Scientist: A loop tyrosine, right beside an aspartate, stands out in this site on a glutaredoxin family protein from Betaproteobacteria. We start with a nanobody against it, numbered sequentially rather than by an antibody scheme.

Target: MSIDSLPYAVRVAAENYPVTLYTSADCTKECKDARDLLNSRGVPFAERMVQKQEDVDELKQLVGDYFVPALKVGKQSFRGFEAGAWNNLLDLAGYPKTAPYGSKPSGGLAK

Starting nanobody: QVQLVESGGGLVQAGGSLRLSCAASESLSNFYAEGWFRQAPGPEREFVATIRIKTGLTYYRNSVKGRFTISRDNAKNTVYLQMNNMKPEDTAVYYCAASKSLSGSMTRDADYWGQGTQVTVSS

This is the structural model for those sequences.
């Protein structure tokens, strides 16, 4: 999905505060809830699936332990899925509260 | 009812090794993760090591990384903690722990606990 197809406010937020969602194969319900929140707001994001020990080390540096899901918004991070905290981070980064009508941004492996 | 039974604790001299075992009362495949915590004198239990059962990925407290190895044997429903180059600060009661869901983070808390086994490292 091209970021150029997104509304201007979303493009500005995504360039200034890129969003990365960290997941793993053994994370099902909580990772689905995390994707659903991001998609419901039309937030473009990269998904990093934790698959190797190097990924575990990166996650430890990001949130202080091996825990998924985790969210990075710009330089800020949050351990675990917590809708209020995630919405607050996205609000502060300038992402619209809801996806614009007709928008179909989807996250995943945009890299 | 989930039961976790630790064994292998005891007295060891500094620089020595011990292997702890944790036998689970049901298949390891029923768990999201298993691991070890320890408690020295004081109120706080501290995380030592964890292994995610489906992926085999491991995670260690920094002070034990490189000295301790967590592993599993699915056929025996058992998780091991190999503790090498032991130091007096490793002295603690060691608890086997397990979780069946992601919400029971194995780095801060767990759903099921063993009774603990004493490990003492003499200088």
């Amino acid at each position: 999905m091209s970021i150029d197809s997104l509304p201007y406010a979303v493009r500005v937020a995504a360039e200034n505060y890129p969003v990365t969602l960290y997941t793993s194969a053994d994370c099902t319900k909580e990772c689905k809830d995390a994707r659903d929140l991001l998609n419901s707001r039309g937030v473009p994001f990269a998904e990093r699936m934790v698959q190797k020990q190097e990924d575990v080390d990166e996650l430890k540096q990001l949130v202080g332990d091996y825990f998924v899901p985790a969210l990075k918004v710009g330089k800020q991070s949050f351990r675990g899925f917590e809708a209020g905290a995630w919405n607050n981070l996205l609000d502060l980064a300038g992402y619209p509260k809801t996806a614009p009508y007709g928008s179909k941004p989807s996250g995943g492996l945009a890299k | 009812q989930v039961q976790l039974v630790e064994s292998g604790g005891g007295l060891v001299q500094a620089g020595g090794s011990l292997r702890l075992s944790c036998a689970a009362s049901e298949s390891l495949s029923n768990f999201y993760a298993e691991g070890w915590f320890r408690q020295a004198p004081g109120p706080e239990r501290e995380f030592v090591a964890t292994i995610r059962i489906k992926t085999g990925l491991t995670y260690y407290r920094n002070s034990v990384k490189g000295r301790f190895t967590i592993s599993r044997d699915n056929a025996k429903n058992t998780v091991y903690l190999q503790m090498n180059n032991m130091k007096p600060e490793d002295t603690a009661v060691y608890y086997c722990a397990a979780s069946k869901s992601l919400s029971g983070s194995m780095t801060r808390d767990a759903d099921y606990w063993g009774q603990g086994t004493q490990v003492t490292v003499s200088s």

Colleague: Every structure and binding effect here is computed, not measured. That tyrosine is the target's Tyr66, and the nanobody's Arg52, Leu57 and Tyr59 gather around it. The target's Asp26 and Asp65 form salt bridges with the nanobody's Arg52 and Arg108, respectively.

Scientist: With that as the parent sequence, what happens with Thr55Trp and Leu57Tyr in CDR2, plus Leu102Tyr in CDR3?

Colleague: The mutant ranks lower. Thr55 only grazes the target's Tyr66, Leu57 lies along its Gln51 to Gln53, Val56 and Tyr66, and Leu102 meets its Cys27. Three aromatic replacements may crowd these spots, but the mutant has no reliable placement to show it.

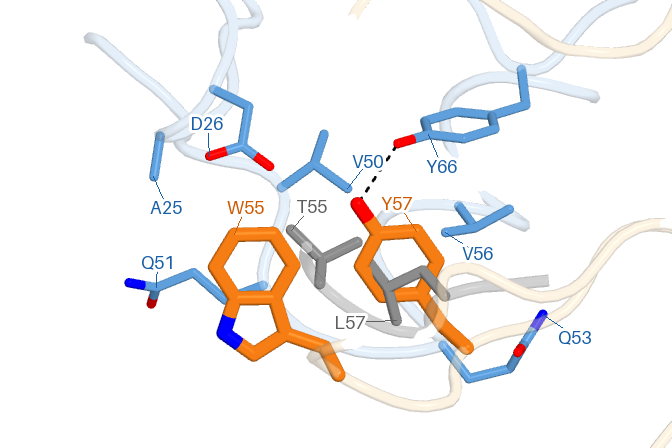
Leu57Tyr and Thr55Trp near target Asp26, Val56 and Tyr66, with old side chains gray, new ones orange and target residues blue. Dashes in these pictures mark polar contacts in a single prediction; some don't hold up in repeat predictions, and the text doesn't count them.

Scientist: And Ser105Val alone, in CDR3?

Colleague: It is predicted to be damaging. Ser105 rests against the target's Phe67, which might seem to invite a hydrophobic partner. Valine's branching or lack of a hydroxyl could be the trouble, though its contacts are uncertain.

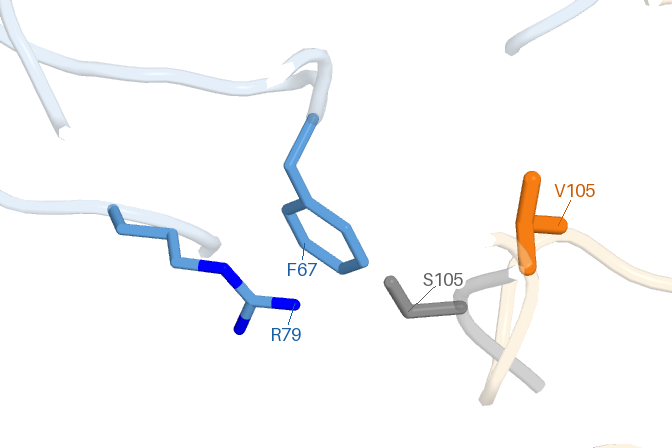
Ser105Val, overlaid on the parent's pose, near target Phe67 and Arg79.

Scientist: What about Tyr32Lys in CDR1, with Leu57Val and Arg108Trp?

Colleague: That is a poorer predicted binder, with no dependable pose. Tyr32 normally leans on the target's Asp26. Valine shortens the reach of position 57, and tryptophan cannot keep Arg108's salt bridge to target Asp65. No single edit can be blamed.

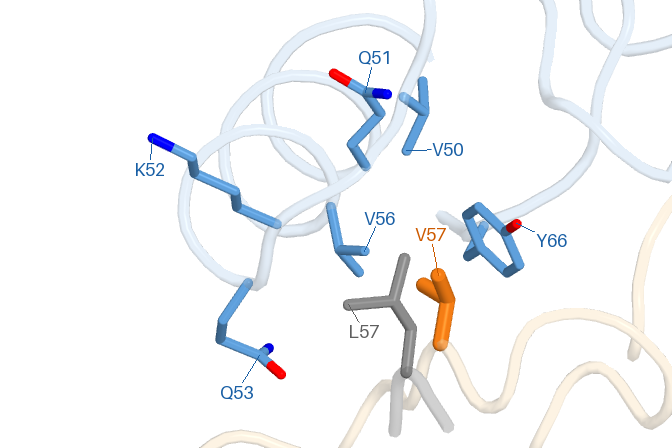
Leu57Val near target Gln53, Val56 and Tyr66.

Scientist: How do Tyr32Ile, Tyr59Leu and Ser103Gly fare?

Colleague: They rank lower, and the binding arrangement is unresolved. In the parent, CDR2's Tyr59 covers the target's Val56, Lys60, Asp65 and Tyr66 and hydrogen-bonds to its Gly64 backbone, while CDR3's Ser103 just brushes target Glu30. Removing two broad rings may sacrifice too much packing.

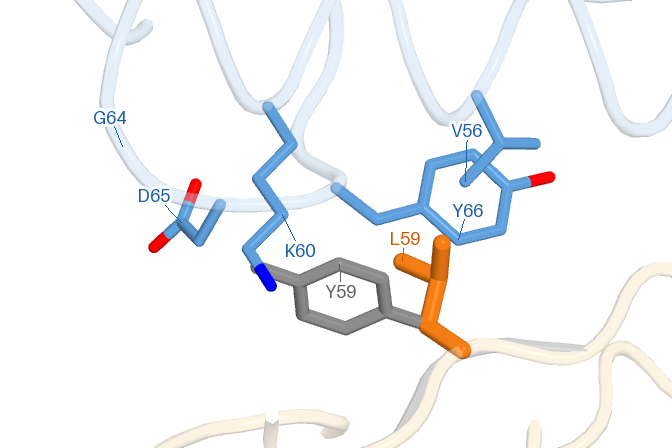
Tyr59Leu, superimposed on the parent's pose, near target Lys60, Gly64 and Tyr66.

Scientist: Does Thr107Asn, in CDR3, change anything?

Colleague: This mutant ranks lower. Thr107 both touches and hydrogen-bonds to the target's Asp65. Asparagine can also donate hydrogen bonds, so its different shape may be responsible, but no trustworthy pose confirms that.

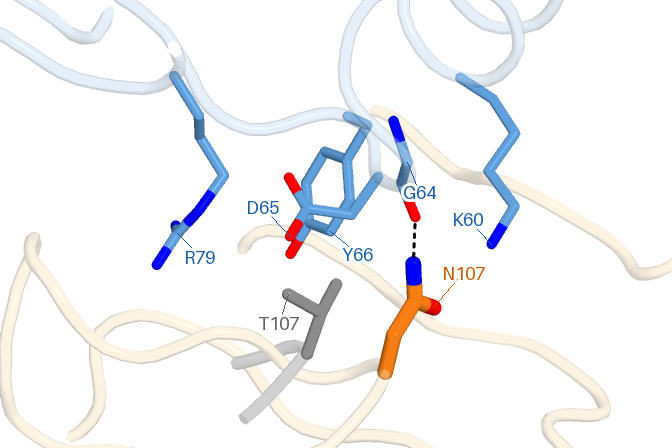
Thr107Asn near target Asp65 and Tyr66.

Scientist: And Tyr32Thr, Arg52His and Tyr59Leu together?

Colleague: The combination is predicted to be damaging. Histidine is shorter than arginine and mostly neutral, so it probably cannot sustain Arg52's salt bridge to target Asp26. Both tyrosine rings go too, and the new contacts cannot be assigned.

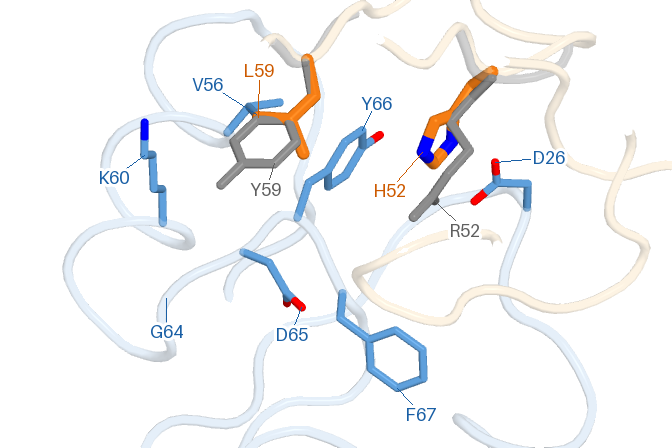
Tyr59Leu and Arg52His, overlaid on the parent's pose, near target Asp26 and Tyr66.

Scientist: What of Ser103Lys, Ser105Ile and Arg108Gln, all in CDR3?

Colleague: They make a poorer predicted binder, again without a settled position. Glutamine removes Arg108's repulsion from target Arg79, but also its attraction to target Asp65. Isoleucine puts a branched group at 105, as valine did, and lysine's effect is unknown.

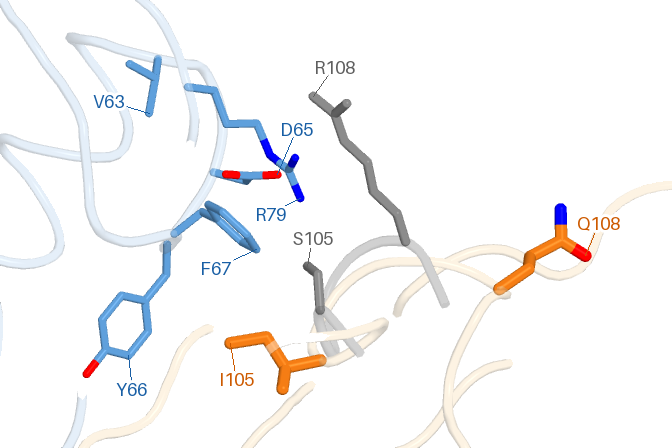
Arg108Gln and Ser105Ile, placed on the parent's pose, near target Asp65, Phe67 and Arg79.

Scientist: How does Thr55Ile do?

Colleague: It ranks higher and becomes the parent sequence. Where threonine hardly reaches the target's Tyr66, isoleucine sits against its Asp26. The nanobody's Thr50 also gains contact with Tyr66, and Arg52 hydrogen-bonds to target Ser24. The larger nonpolar group plausibly fills space and shelters the neighbouring salt bridge.

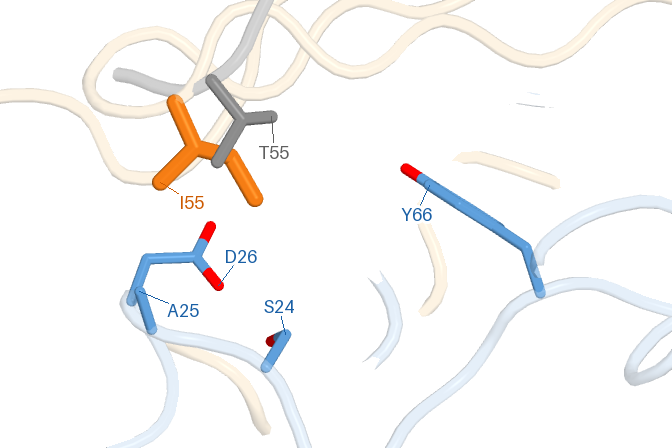
Thr55Ile near target Ser24, Asp26 and Tyr66.

Scientist: On that parent, what about Thr50His, Tyr59Arg and Gly104Ala?

Colleague: The mutant ranks far lower. Thr50 and Tyr59 both meet the target's Tyr66, while Gly104 skims its Phe67. Histidine could crowd Tyr66, arginine could repel target Lys60, and alanine could restrict CDR3. Without a credible pose, these remain guesses.

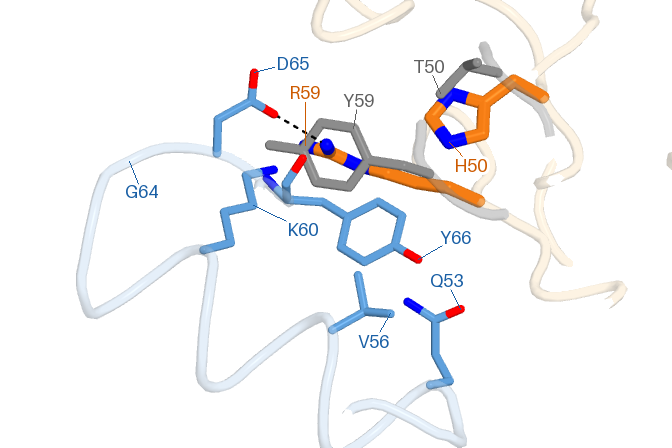
Tyr59Arg and Thr50His near target Lys60, Asp65 and Tyr66.

Scientist: And Tyr32Lys with Met106Leu and Ala110Tyr?

Colleague: This is a better predicted binder, and all three edits carry forward into the parent sequence. Lys32 hydrogen-bonds to the target's Asp26 backbone, where tyrosine simply rested on that residue. In CDR3, Leu106 lies against target Arg79, whose long side chain offers nonpolar surface; methionine only grazed target Tyr66. Position 110 makes no lasting contact either way.

Elsewhere, Ser105 gains hydrogen bonds to target Asp65 as Thr107 loses its own. Tyr59's bond to target Gly64 and Thr50's contact with Tyr66 also go. Credit cannot be divided, and Tyr32Lys appeared in a lower-ranking mutant earlier, so context matters.

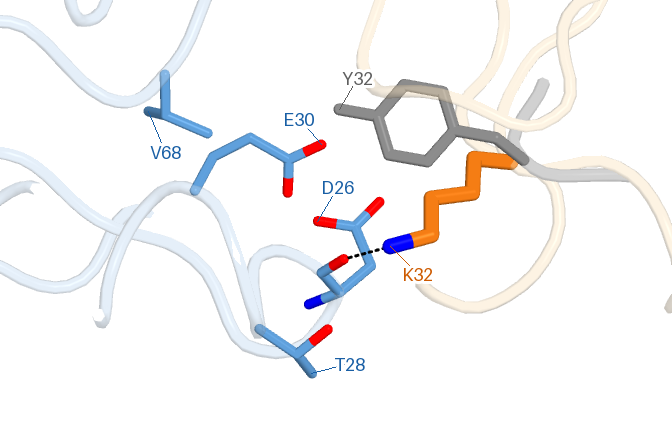
Tyr32Lys near target Asp26, Thr28 and Glu30.

Scientist: What comes of Asn30Asp, Ile55Thr and Leu106Gly?

Colleague: Together they are predicted to be damaging. Thr55 only brushes the target's Asp26 and Tyr66, and Gly106 gives up the packing on its Arg79, merely skimming Asp65. CDR1 position 30 has no steady contact before or after, so lost packing is the likelier cause.

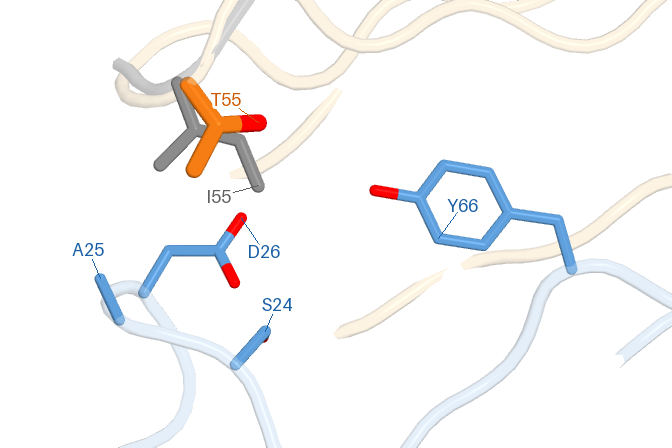
Ile55Thr near target Asp26 and Tyr66.

Scientist: What does Arg52Ile do by itself?

Colleague: It makes a much poorer predicted binder. Isoleucine still touches the target's Tyr66 but cannot form the salt bridge to its Asp26. The nanobody's Lys32 takes up a bridge to Asp26, yet Ile55 loses that residue and Leu57 loses target Val50 and Tyr66. Arginine seems to organize its neighbours as well as supply charge.

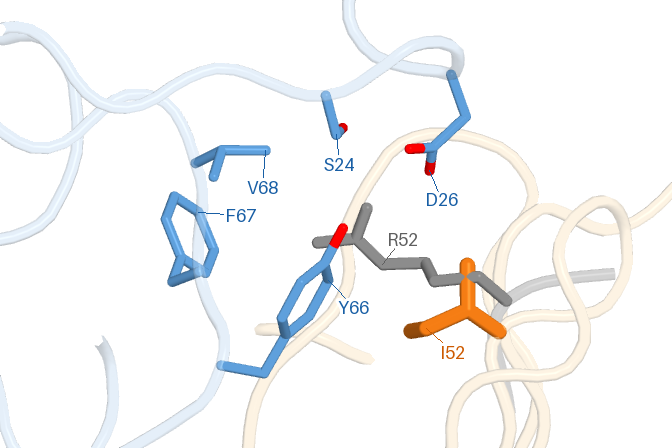
Arg52Ile near target Asp26 and Tyr66.

Scientist: And Arg52Gln with Tyr59Phe and Leu106Thr?

Colleague: That mutant ranks far lower. Gln52 keeps contact with the target's Tyr66 but has no salt bridge to its Asp26. Phe59 loses target Val56, and Thr106 scarcely reaches target Arg79. Given Arg52Ile, the missing arginine is the main suspect, though the others may contribute.

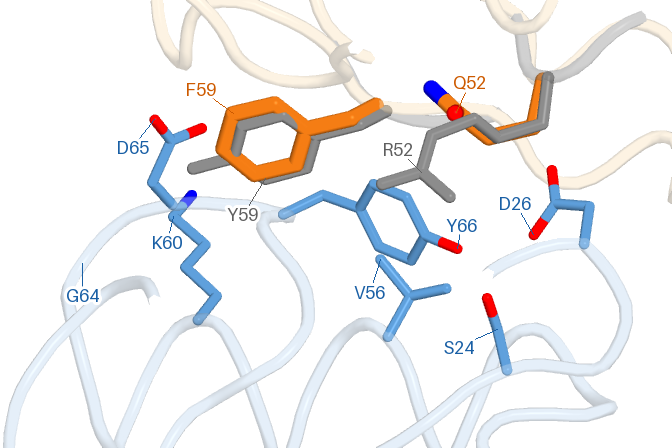
Tyr59Phe and Arg52Gln near target Asp26, Val56 and Tyr66.

Scientist: How about Ile55Asn?

Colleague: The edit is predicted to be damaging. Asparagine leaves the target's Asp26 and only grazes its Tyr66. Leu57 loses target Val50, although Tyr59 regains its bond to the target's Gly64 backbone. As with threonine, a smaller polar group seems to fill this spot less well, despite the nearby charge.

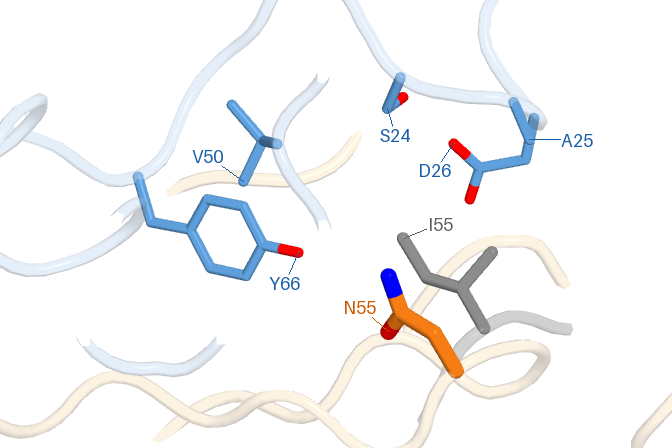
Ile55Asn near target Asp26, Val50 and Tyr66.

Scientist: What about Phe31Tyr, Ile55Thr and Leu102Gly?

Colleague: The result ranks lower. In the parent, Leu102 nestles among the target's Asp26, Cys27, Glu30 and Val68, whereas glycine just skims its Phe67. Thr55 again loses the packing on Asp26, and CDR1 position 31 has no stable contact. Ser103's new contacts with target Tyr66 apparently don't compensate, but the cost of Leu102Gly isn't isolated.

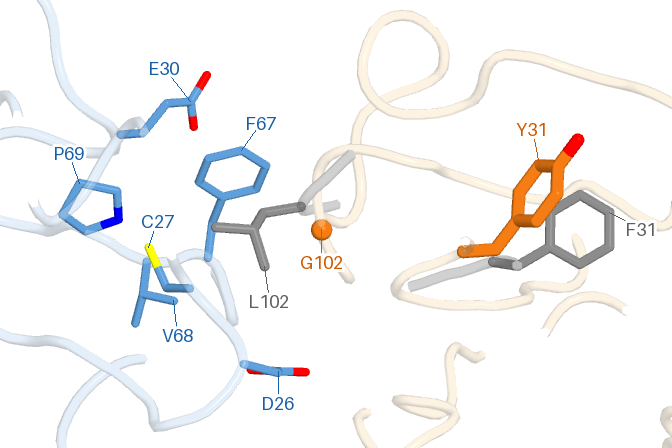
Leu102Gly and Phe31Tyr, shown with target Asp26, Cys27, Glu30 and Val68.

Scientist: And Asp109Asn, in CDR3?

Colleague: It gives a poorer predicted binder. Asp109 forms a salt bridge with the target's Arg79 and touches its Phe67, despite lying near the like charge of its Asp65. Asparagine holds no steady contact, and the nanobody shifts, with Arg52 and Leu57 losing their packing on target Tyr66. The attraction to Arg79 appears to outweigh the repulsion.

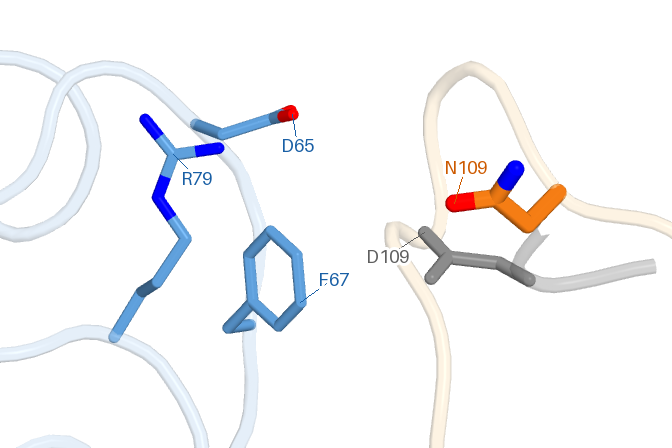
Asp109Asn near target Asp65, Phe67 and Arg79.

Scientist: What does Tyr59Phe do alone?

Colleague: It is predicted to be tolerated, ranking about level, and the parent sequence stays. Phenylalanine covers the same target residues, Val56, Lys60, Asp65 and Tyr66. The hydroxyl therefore looks dispensable in this parent, which already lacks the hydrogen bond to target Gly64.

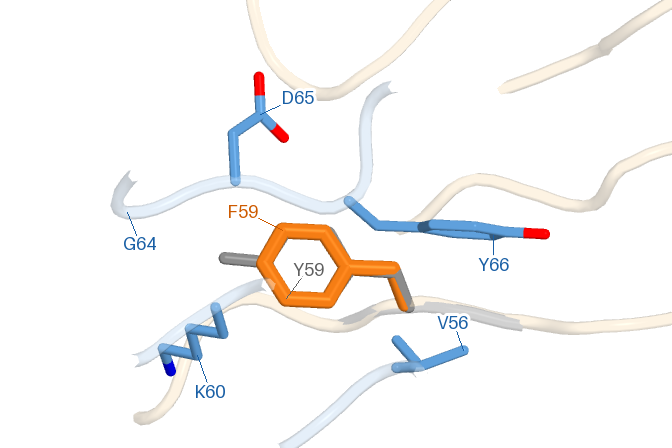
Tyr59Phe near target Val56, Lys60, Asp65 and Tyr66.

Scientist: Which design is best overall?

Colleague: The one carrying Tyr32Lys, Thr55Ile, Met106Leu and Ala110Tyr. It ranks far higher than the start, though its predicted interface is only moderately confident.

Final nanobody: QVQLVESGGGLVQAGGSLRLSCAASESLSNFKAEGWFRQAPGPEREFVATIRIKIGLTYYRNSVKGRFTISRDNAKNTVYLQMNNMKPEDTAVYYCAASKSLSGSLTRDYDYWGQGTQVTVSS

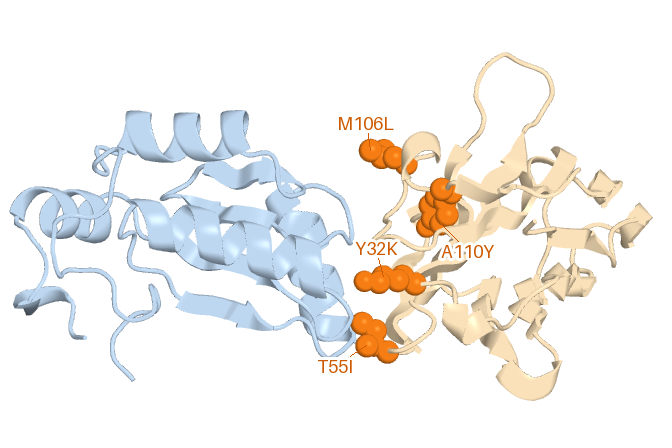
The whole final complex, with the target pale blue, the nanobody pale orange and side chains differing from the start as orange spheres.

Scientist: So what does this target want from a binder?

Colleague: The predictions favor complementary charges, with the nanobody's Arg52 facing target Asp26 and its Asp109 facing target Arg79, and nonpolar packing around them. Single edits support both charges and isoleucine at 55, and suggest that either tyrosine or phenylalanine suits 59. Leucines at 57, 102 and 106 and lysine at 32 also make modelled contacts, though their evidence comes from combined edits. Near target Asp65, the starting design prefers serine at 105 to valine, and threonine at 107 to asparagine.

The predictions argue against neutralizing 52 or 109, putting small polar residues at 55, or adding branched hydrophobic ones at 105. More tentatively, they discourage stripping the ring from 59 or shrinking the leucines.